# Designing a minibinder for a helix-turn-helix transcriptional regulator

The site on this helix-turn-helix transcriptional regulator combines two kinds of chemistry: a helical face bearing leucines and isoleucines, and a stretch crowded with charged side chains. A small binder has to cover the first while accommodating the second.

Target sequence: MLDFWLNVKERLDDNDISQKELAAAINESYNTLQSWITKDRLPNAEQAVNIARVLKTSVEYLVTKKDLNFKKDNSRTIALLEQAIESLR

Starting binder, 63 residues: QTARQRVYSAIVSQMNREEVLEVLEKFPGEEDVRIVAEARLRKIERRRARRKAKKKKKKKKNN

The predicted pose of the binder on its target:
């Protein structure tokens, strides 16, 4: 199995998302997603971006397990929490 | 679970492992945040351990 799909499965578990939920979130059928995984086939660029967005990561991270710039994109949820903390003090 | 914990939980439940770890570093004095973030982290880590156990089963089956 390509590292990409191994990393996708790790990100699904970390985000508490099922493969069925991932397929729905990227507007693909579950059978289509299963076919990519079973055939060990990489998604196209648009599909990879959509998968990465749902999993709160980057395509580069899914492919290489490295992306030093990704933390900027992850800060949105942390910023929301910071605002909630300030509001409820 | 307090009202603060319920609000923080709704936000923290969307976080992955790296985000939860950053939250714990960034807000060490916020007890309600820490409680919620540690609970989320335990859930994430239990699921990662289960996934690693499944991976070992696949390797053993292939041998």
């Amino acid at each position: 199995m390509l590292d990409f799909w191994l990393n996708v499965k790790e990100r699904l578990d970390d985000n508490d998302i099922s493969q069925k939920e991932l397929a729905a979130a990227i507007n693909e059928s579950y059978n289509t997603l299963q076919s990519w995984i079973t055939k060990d086939r990489l998604p196209n660029a648009e599909q990879a971006v959509n998968i990465a967005r749902v999993l709160k990561t980057s395509v580069e991270y899914l492919v290489t397990k490295k992306d030093l710039n990704f933390k900027k994109d992850n800060s949105r949820t942390i910023a929301l929490l910071e605002q909630a903390i300030e509001s409820l003090r | 679970q307090t009202a603060r914990q319920r609000v923080y939980s709704a936000i923290v439940s969307q976080m992955n492992r790296e985000e939860v770890l950053e939250v714990l570093e960034k807000f060490p004095g916020e007890e309600d945040v820490r409680i919620v973030a540690e609970a989320r982290l335990r859930k994430i880590e239990r699921r990662r351990a289960r996934r690693k156990a499944k991976k070992k089963k696949k390797k053993k089956k292939n041998n």

All structures and binding outcomes here come from computation, and none has been measured.

At the start, binder Y8, I11, V12, M15 and V23 gather around target L81, while binder R47 and R48 pair with target D16 and D14. Each trial is compared with the incumbent, the best design up to that point.

## The binder's third helix

What does K54→L do, far along helix 3? It is predicted to be neutral, and the incumbent stays. Neither lysine nor leucine keeps a steady hold on the target here. Binder E19 gains a hydrogen bond to target S75, with no evident benefit.

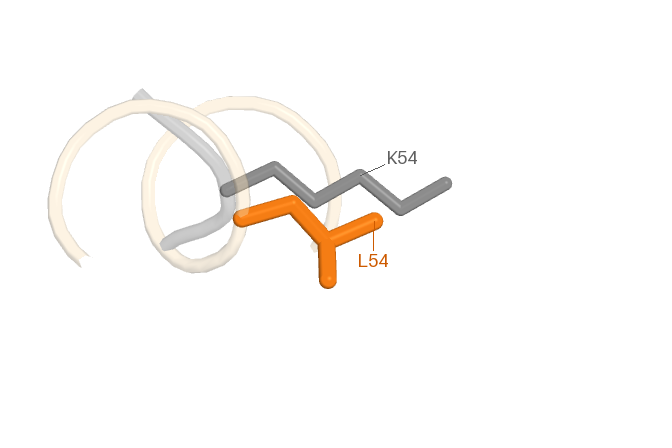
K54→L is shown with the old binder laid onto the new pose and no target residue near enough to draw; close-ups show old side chains in gray, new ones in orange and target residues in blue. Throughout, dashed lines are the polar contacts of just the one model drawn; the text goes by what most predictions agree on, which may be fewer bonds.

What about K43→R with K55→L, in the same helix? This design is expected to be a much stronger binder, and both replacements are carried forward. Neither lysine had a steady partner. R43 now lies against target D16 and forms a salt bridge with it, while L55 only grazes target L6. Binder R40 also pairs with D16, and binder R17 settles against target D14. Arginine's broad guanidinium group suits a carboxylate, making R43 a plausible source of the gain, but neither replacement is tested alone.

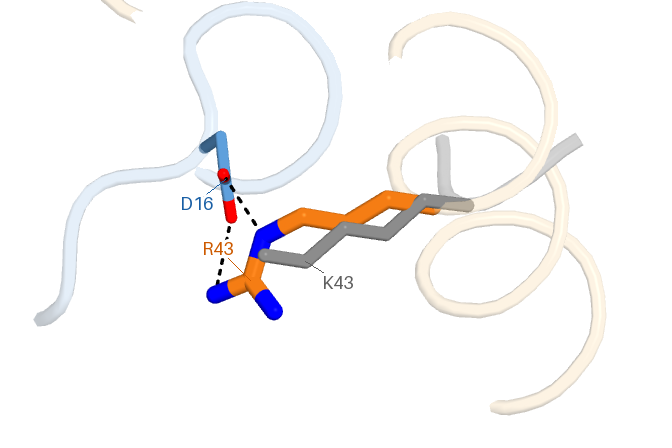
K43→R is shown with target D16.

## The hydrophobic face and the acidic patch

How does the binder take Q1→P at its tip and V23→A in helix 2? The modelled interaction gets weaker. Position 1 has no steady contact either way. V23 rests on target I78 and L81, which the smaller alanine scarcely reaches, and binder M15 loses I78 too. Thinner hydrophobic packing is a likely cause, although the proline may contribute.

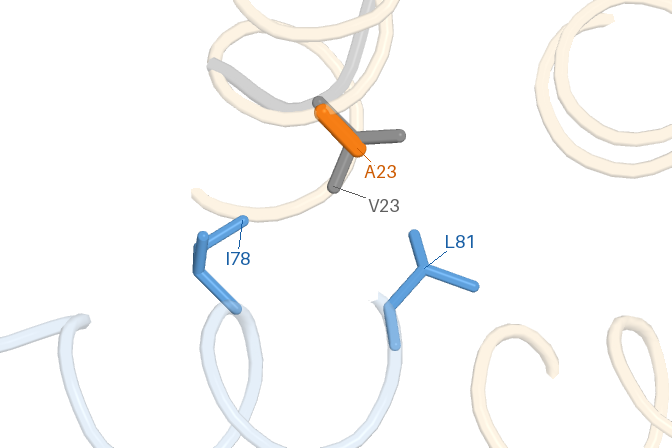
V23→A is shown with target I78 and L81.

What follows from I44→N and R47→I in helix 3? The result is a far poorer predicted binder, for which no reliable pose emerges. In the incumbent, I44 sits against target D14, and R47 forms salt bridges with target D13 and D16 and a hydrogen bond to the backbone of target I17. Isoleucine's side chain can supply none of these polar bonds, but the new contacts are unknown and the two effects cannot be separated.

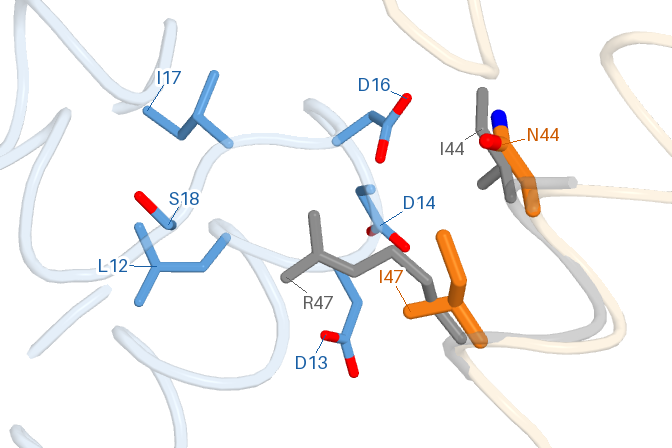
R47→I and I44→N are laid onto the earlier design's pose, near target D13, D14, D16 and I17.

And F27→H, in the loop after helix 2? It is predicted to be beneficial and joins the incumbent. Phenylalanine lay against target L81, E82 and I85. Histidine gives up L81, keeps the other contacts and adds a hydrogen bond to E82. A ring with polar nitrogens seems well matched to this boundary between hydrophobic and acidic surface.

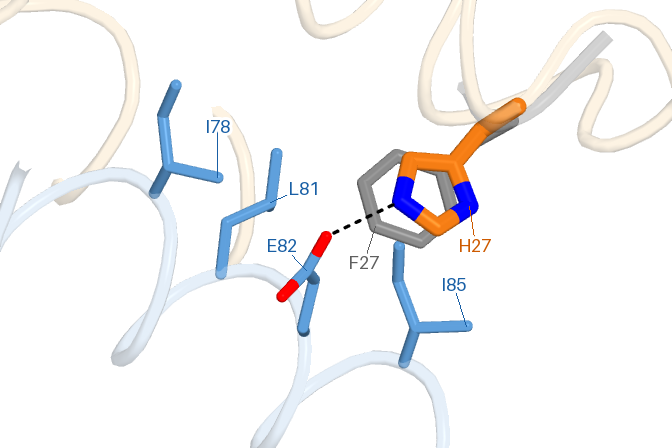
F27→H is shown with target I78, L81, E82 and I85.

How does Y8→L in helix 1 fare alongside R48→K in helix 3? The modelled interaction gets much weaker. Y8 spans target L81, A84 and I85, whereas leucine misses I85. K48 rests on target D13 and lacks the arginine's salt bridge to target D14. Both replacements keep some of the original chemistry, yet each loses a contact, and either could be responsible.

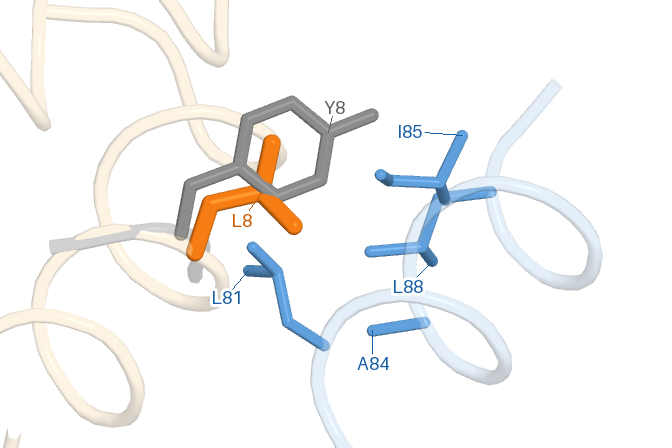
Y8→L is shown with target L81, A84, I85 and L88.

## Around target R11 to D16

What happens with E18→Y in helix 2 and R47→L in helix 3? The pair is predicted to be strongly deleterious. Y18 packs against target R11 and hydrogen-bonds to it, in place of the glutamate's salt bridge. L47 merely brushes target D16, and binder R40 loses that aspartate as well. Binder R51 picks up D16, evidently without making up the difference.

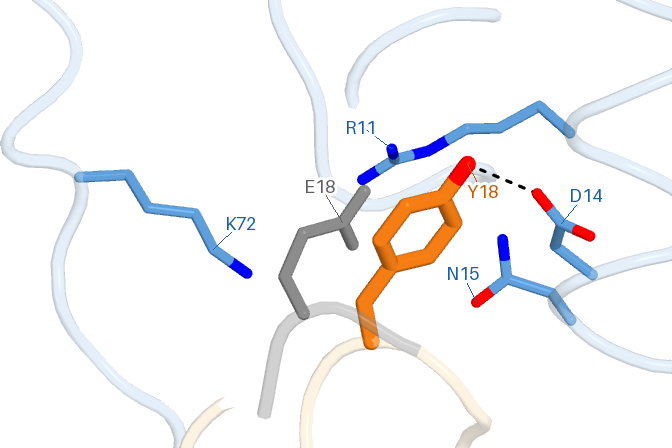
E18→Y is shown with target R11, D14, N15 and K72.

Where does N16→S, in the loop before helix 2, leave the design? It is expected to be a weaker binder. Binder N16 nestles against target N15 and hydrogen-bonds to it. Serine makes only glancing contact with N15 and nearby target R11, D14 and K56. It is also polar, but probably too short to stand in for the amide.

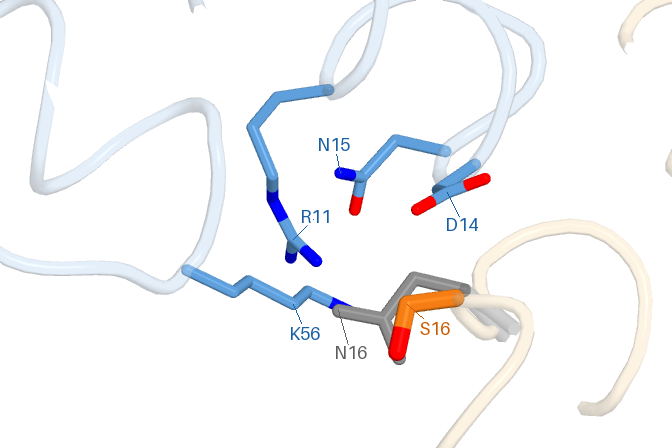
N16→S is shown with target R11, D14, N15 and K56.

What is the effect of R47→M alone? The modelled interaction gets much weaker. Methionine is long and flexible but uncharged, and it hardly meets target D13 and D16. The salt bridges and the hydrogen bond to the target I17 backbone disappear. This isolates position 47 and suggests that it needs arginine's charged, hydrogen-bonding tip.

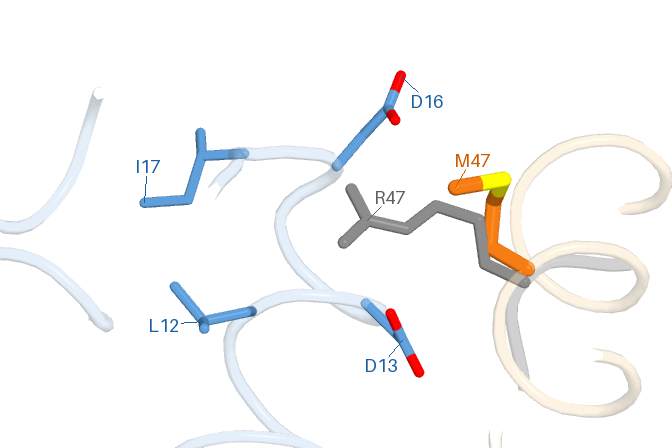
R47→M is shown with target L12, D13, D16 and I17.

How do R47→Q and R51→G, a helical turn apart, compare with the incumbent? They make a much poorer predicted binder. Glutamine can donate hydrogen bonds but only skims target D16. R51 lies along target K9 and D13, bonding to the K9 backbone and forming a salt bridge with D13. Glycine retains none of this and may also loosen the helix.

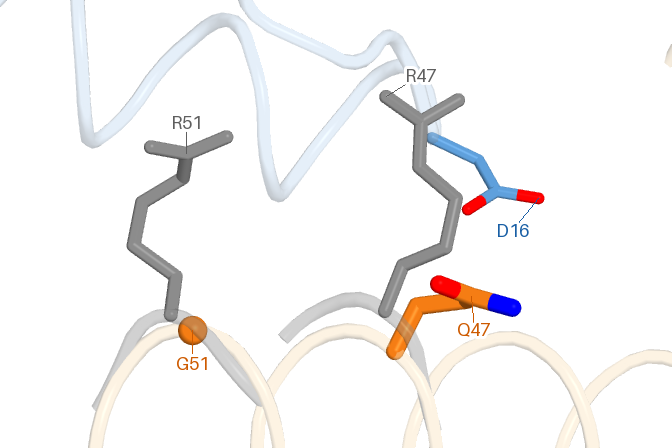
R47→Q and R51→G are shown near target D16, with the old binder laid onto the new pose.

## Helix 2 and the arginines of helix 3

What comes of two tyrosines, E22→Y and R48→Y? The design is expected to be a far weaker binder. Y22 leans on target I78 just as glutamate did. Y48 rests on target D13 without the salt bridge to target D14, and binder K26 loses its pairing with target E82. The rings appear to offer little in exchange for those charge pairs.

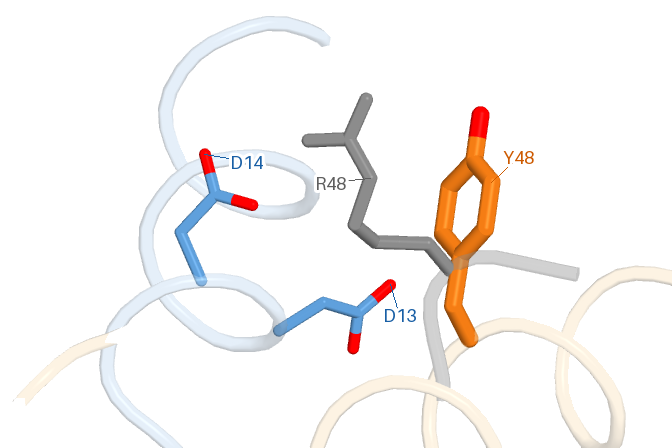
R48→Y is shown with target D13 and D14.

What does E19→S change, early in helix 2? It is predicted to be highly deleterious. E19 forms a salt bridge with target K56, hydrogen-bonds to target S75 and touches target I78. Serine keeps I78 and bonds to target N74, but loses K56 and S75. Glutamate's charge and reach probably let it link these separate parts of the target chain.

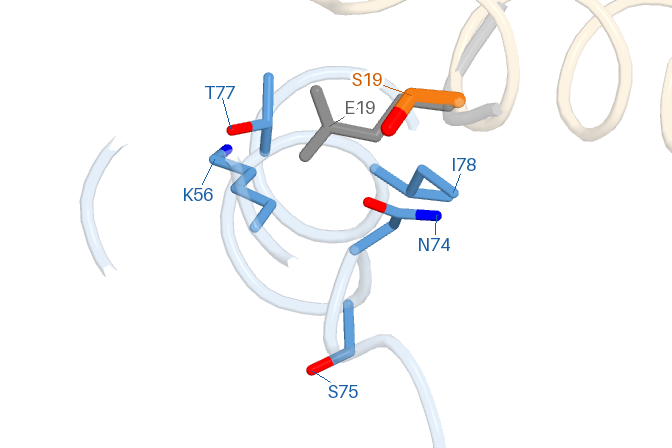
E19→S is shown with target K56, N74, S75, T77 and I78.

What if E18→M accompanies R48→Y? The modelled interaction gets far weaker. M18 finds no lasting partner, and Y48 only brushes target E10. The salt bridges from these positions to target R11 and D14 are both gone, as is binder R47's bond to the target I17 backbone. Either replacement could account for the loss.

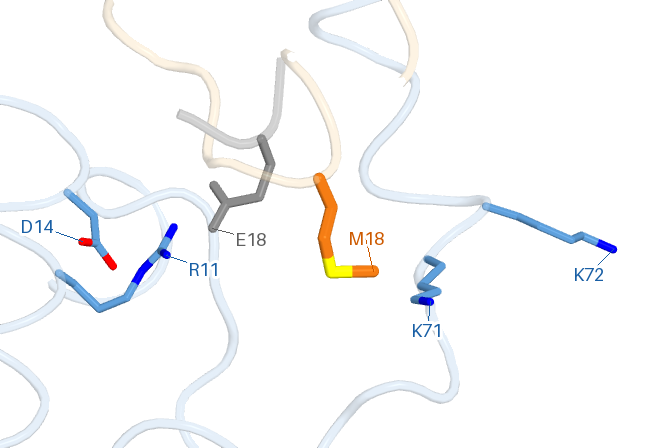
E18→M is shown with target R11, D14, K71 and K72.

How does the design respond to V23→S with R51→L? It becomes a much poorer predicted binder. Small, polar S23 barely reaches target I78 and L81. L51 lies against target K9 and E10 but cannot pair with target D13. The binder also shifts its pose, and its N16 leaves target N15, so the effects extend beyond the replaced residues.

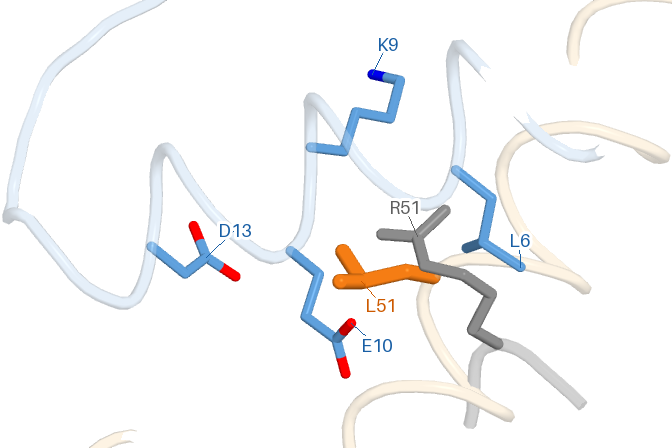
R51→L is shown with target L6, K9, E10 and D13.

## Target D13 and the borders of the hydrophobic face

What does reversing a charge with R51→D do? The design is expected to be a much weaker binder. Aspartate removes the positive charge beside target K9, but makes no steady contact and is poorly suited to approach target D13. Binder R17 also lets go of target D14. Arginine's bonds apparently outweigh any repulsion from K9.

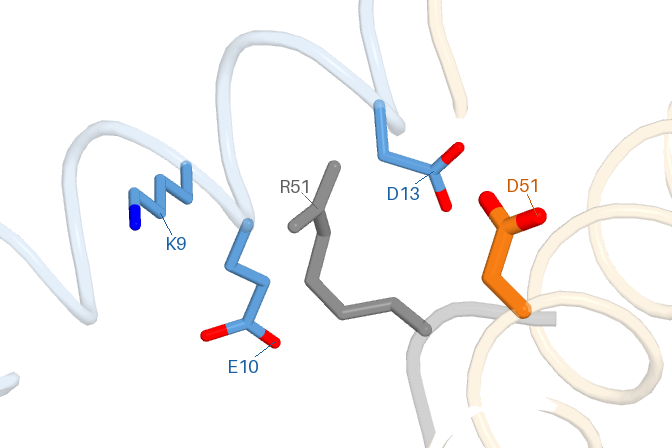
R51→D is shown with target K9, E10 and D13.

What about Q14→K in helix 1 with V23→L? The combination is predicted to be deleterious. Binder Q14 only grazes target T77, and lysine has no steady contact. L23 keeps target L81 but loses I78 despite being larger, while binder M15 also loses I78. Valine's compact, branched shape may fit best, though position 23 never changes alone.

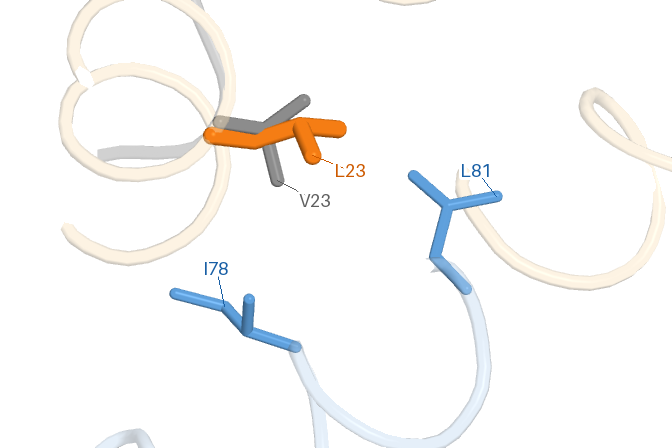
V23→L is shown with target I78 and L81.

How do Q14→I and I44→R work together? The modelled interaction gets much weaker. Binder I14 packs against target T77, and R44 trades the isoleucine's contact with target D14 for a salt bridge and a backbone hydrogen bond to target D13. These look favorable and do not explain the result. Losses elsewhere may matter: binder I11, V12 and E19 give up their respective contacts with target T77, L81 and S75.

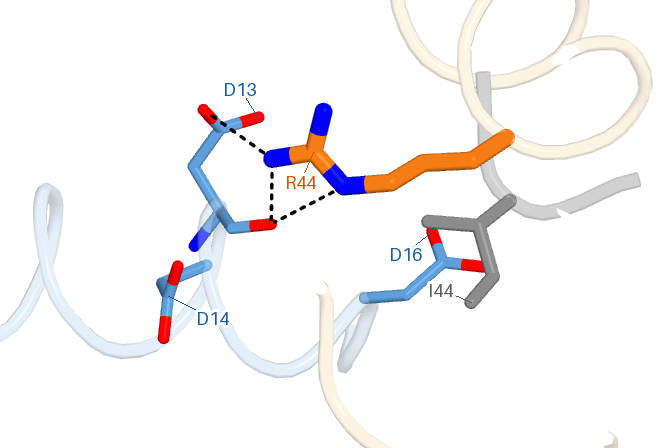
I44→R is shown with target D13, D14 and D16, with the old binder laid onto the new pose.

What does E18→V do by itself? It gives a far poorer predicted binder. Valine touches target N15 but cannot form a salt bridge to target R11, and binder R40 and R43 lose contacts with target D16. Tyrosine and methionine also lacked that bridge, which suggests that glutamate is useful here even with the like charge of target D14 nearby.

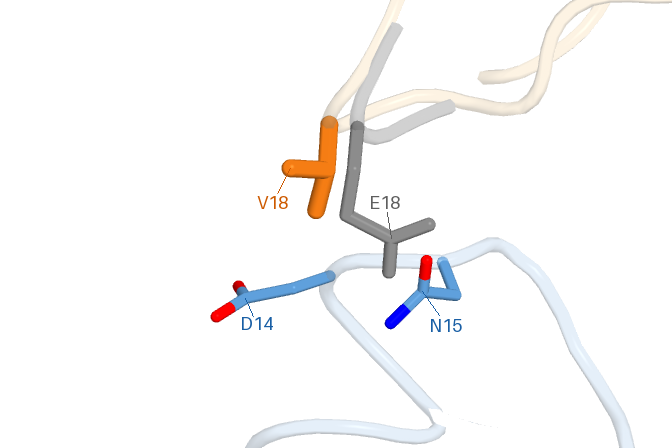
E18→V is shown with target D14 and N15, with the old binder laid onto the new pose.

What results from R4→Y in helix 1 and R51→M? The pair is predicted to be strongly deleterious, and the variant cannot be placed on the target with confidence. In the incumbent, R4 lies against target L88 and R51 engages target K9 and D13. Losing R51 is costly in other predictions too, but the tyrosine's share is unknown.

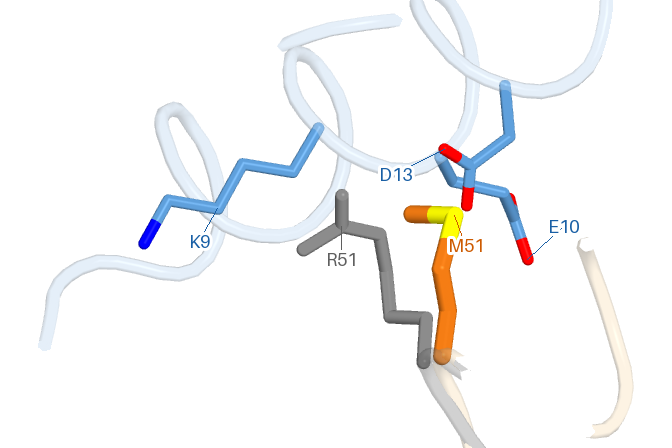
R51→M is laid onto the earlier design's pose, near target K9, E10 and D13.

## What this target wants from a binder

The best design carries K43→R, K55→L and F27→H. It has a confidently modelled interface and is expected to be a much stronger binder than the start.

Final sequence: QTARQRVYSAIVSQMNREEVLEVLEKHPGEEDVRIVAEARLRRIERRRARRKAKLKKKKKKNN

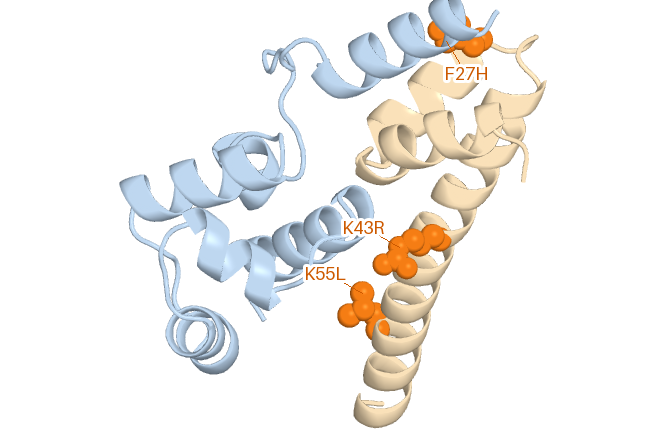
The final complex shows the target in pale blue, the binder in pale orange and the side chains that differ from the start as orange spheres.

The predictions favor arginines along binder helix 3, facing target D13, D14 and D16. The evidence is clearest for R47 and R51, each tested alone. R40, R43 and R48 add salt bridges, but their separate contributions are unresolved. Around this patch, the predictions favor glutamate at binder positions 18 and 19, opposite target R11 and K56, and asparagine at binder position 16, beside target N15.

On the hydrophobic face, the favored design covers target L81 and its neighbors with binder Y8, I11, V12, M15 and V23. At the edge, binder position 27 does better in the models with histidine, which hydrogen-bonds to target E82, than with phenylalanine.

The predictions argue against neutralizing or reversing the interface's paired charges, shortening the polar side chains at binder positions 16 and 19, and, less certainly, resizing Y8 or V23. They also caution against adding hydrophobic or charged contacts at the expense of those already in place.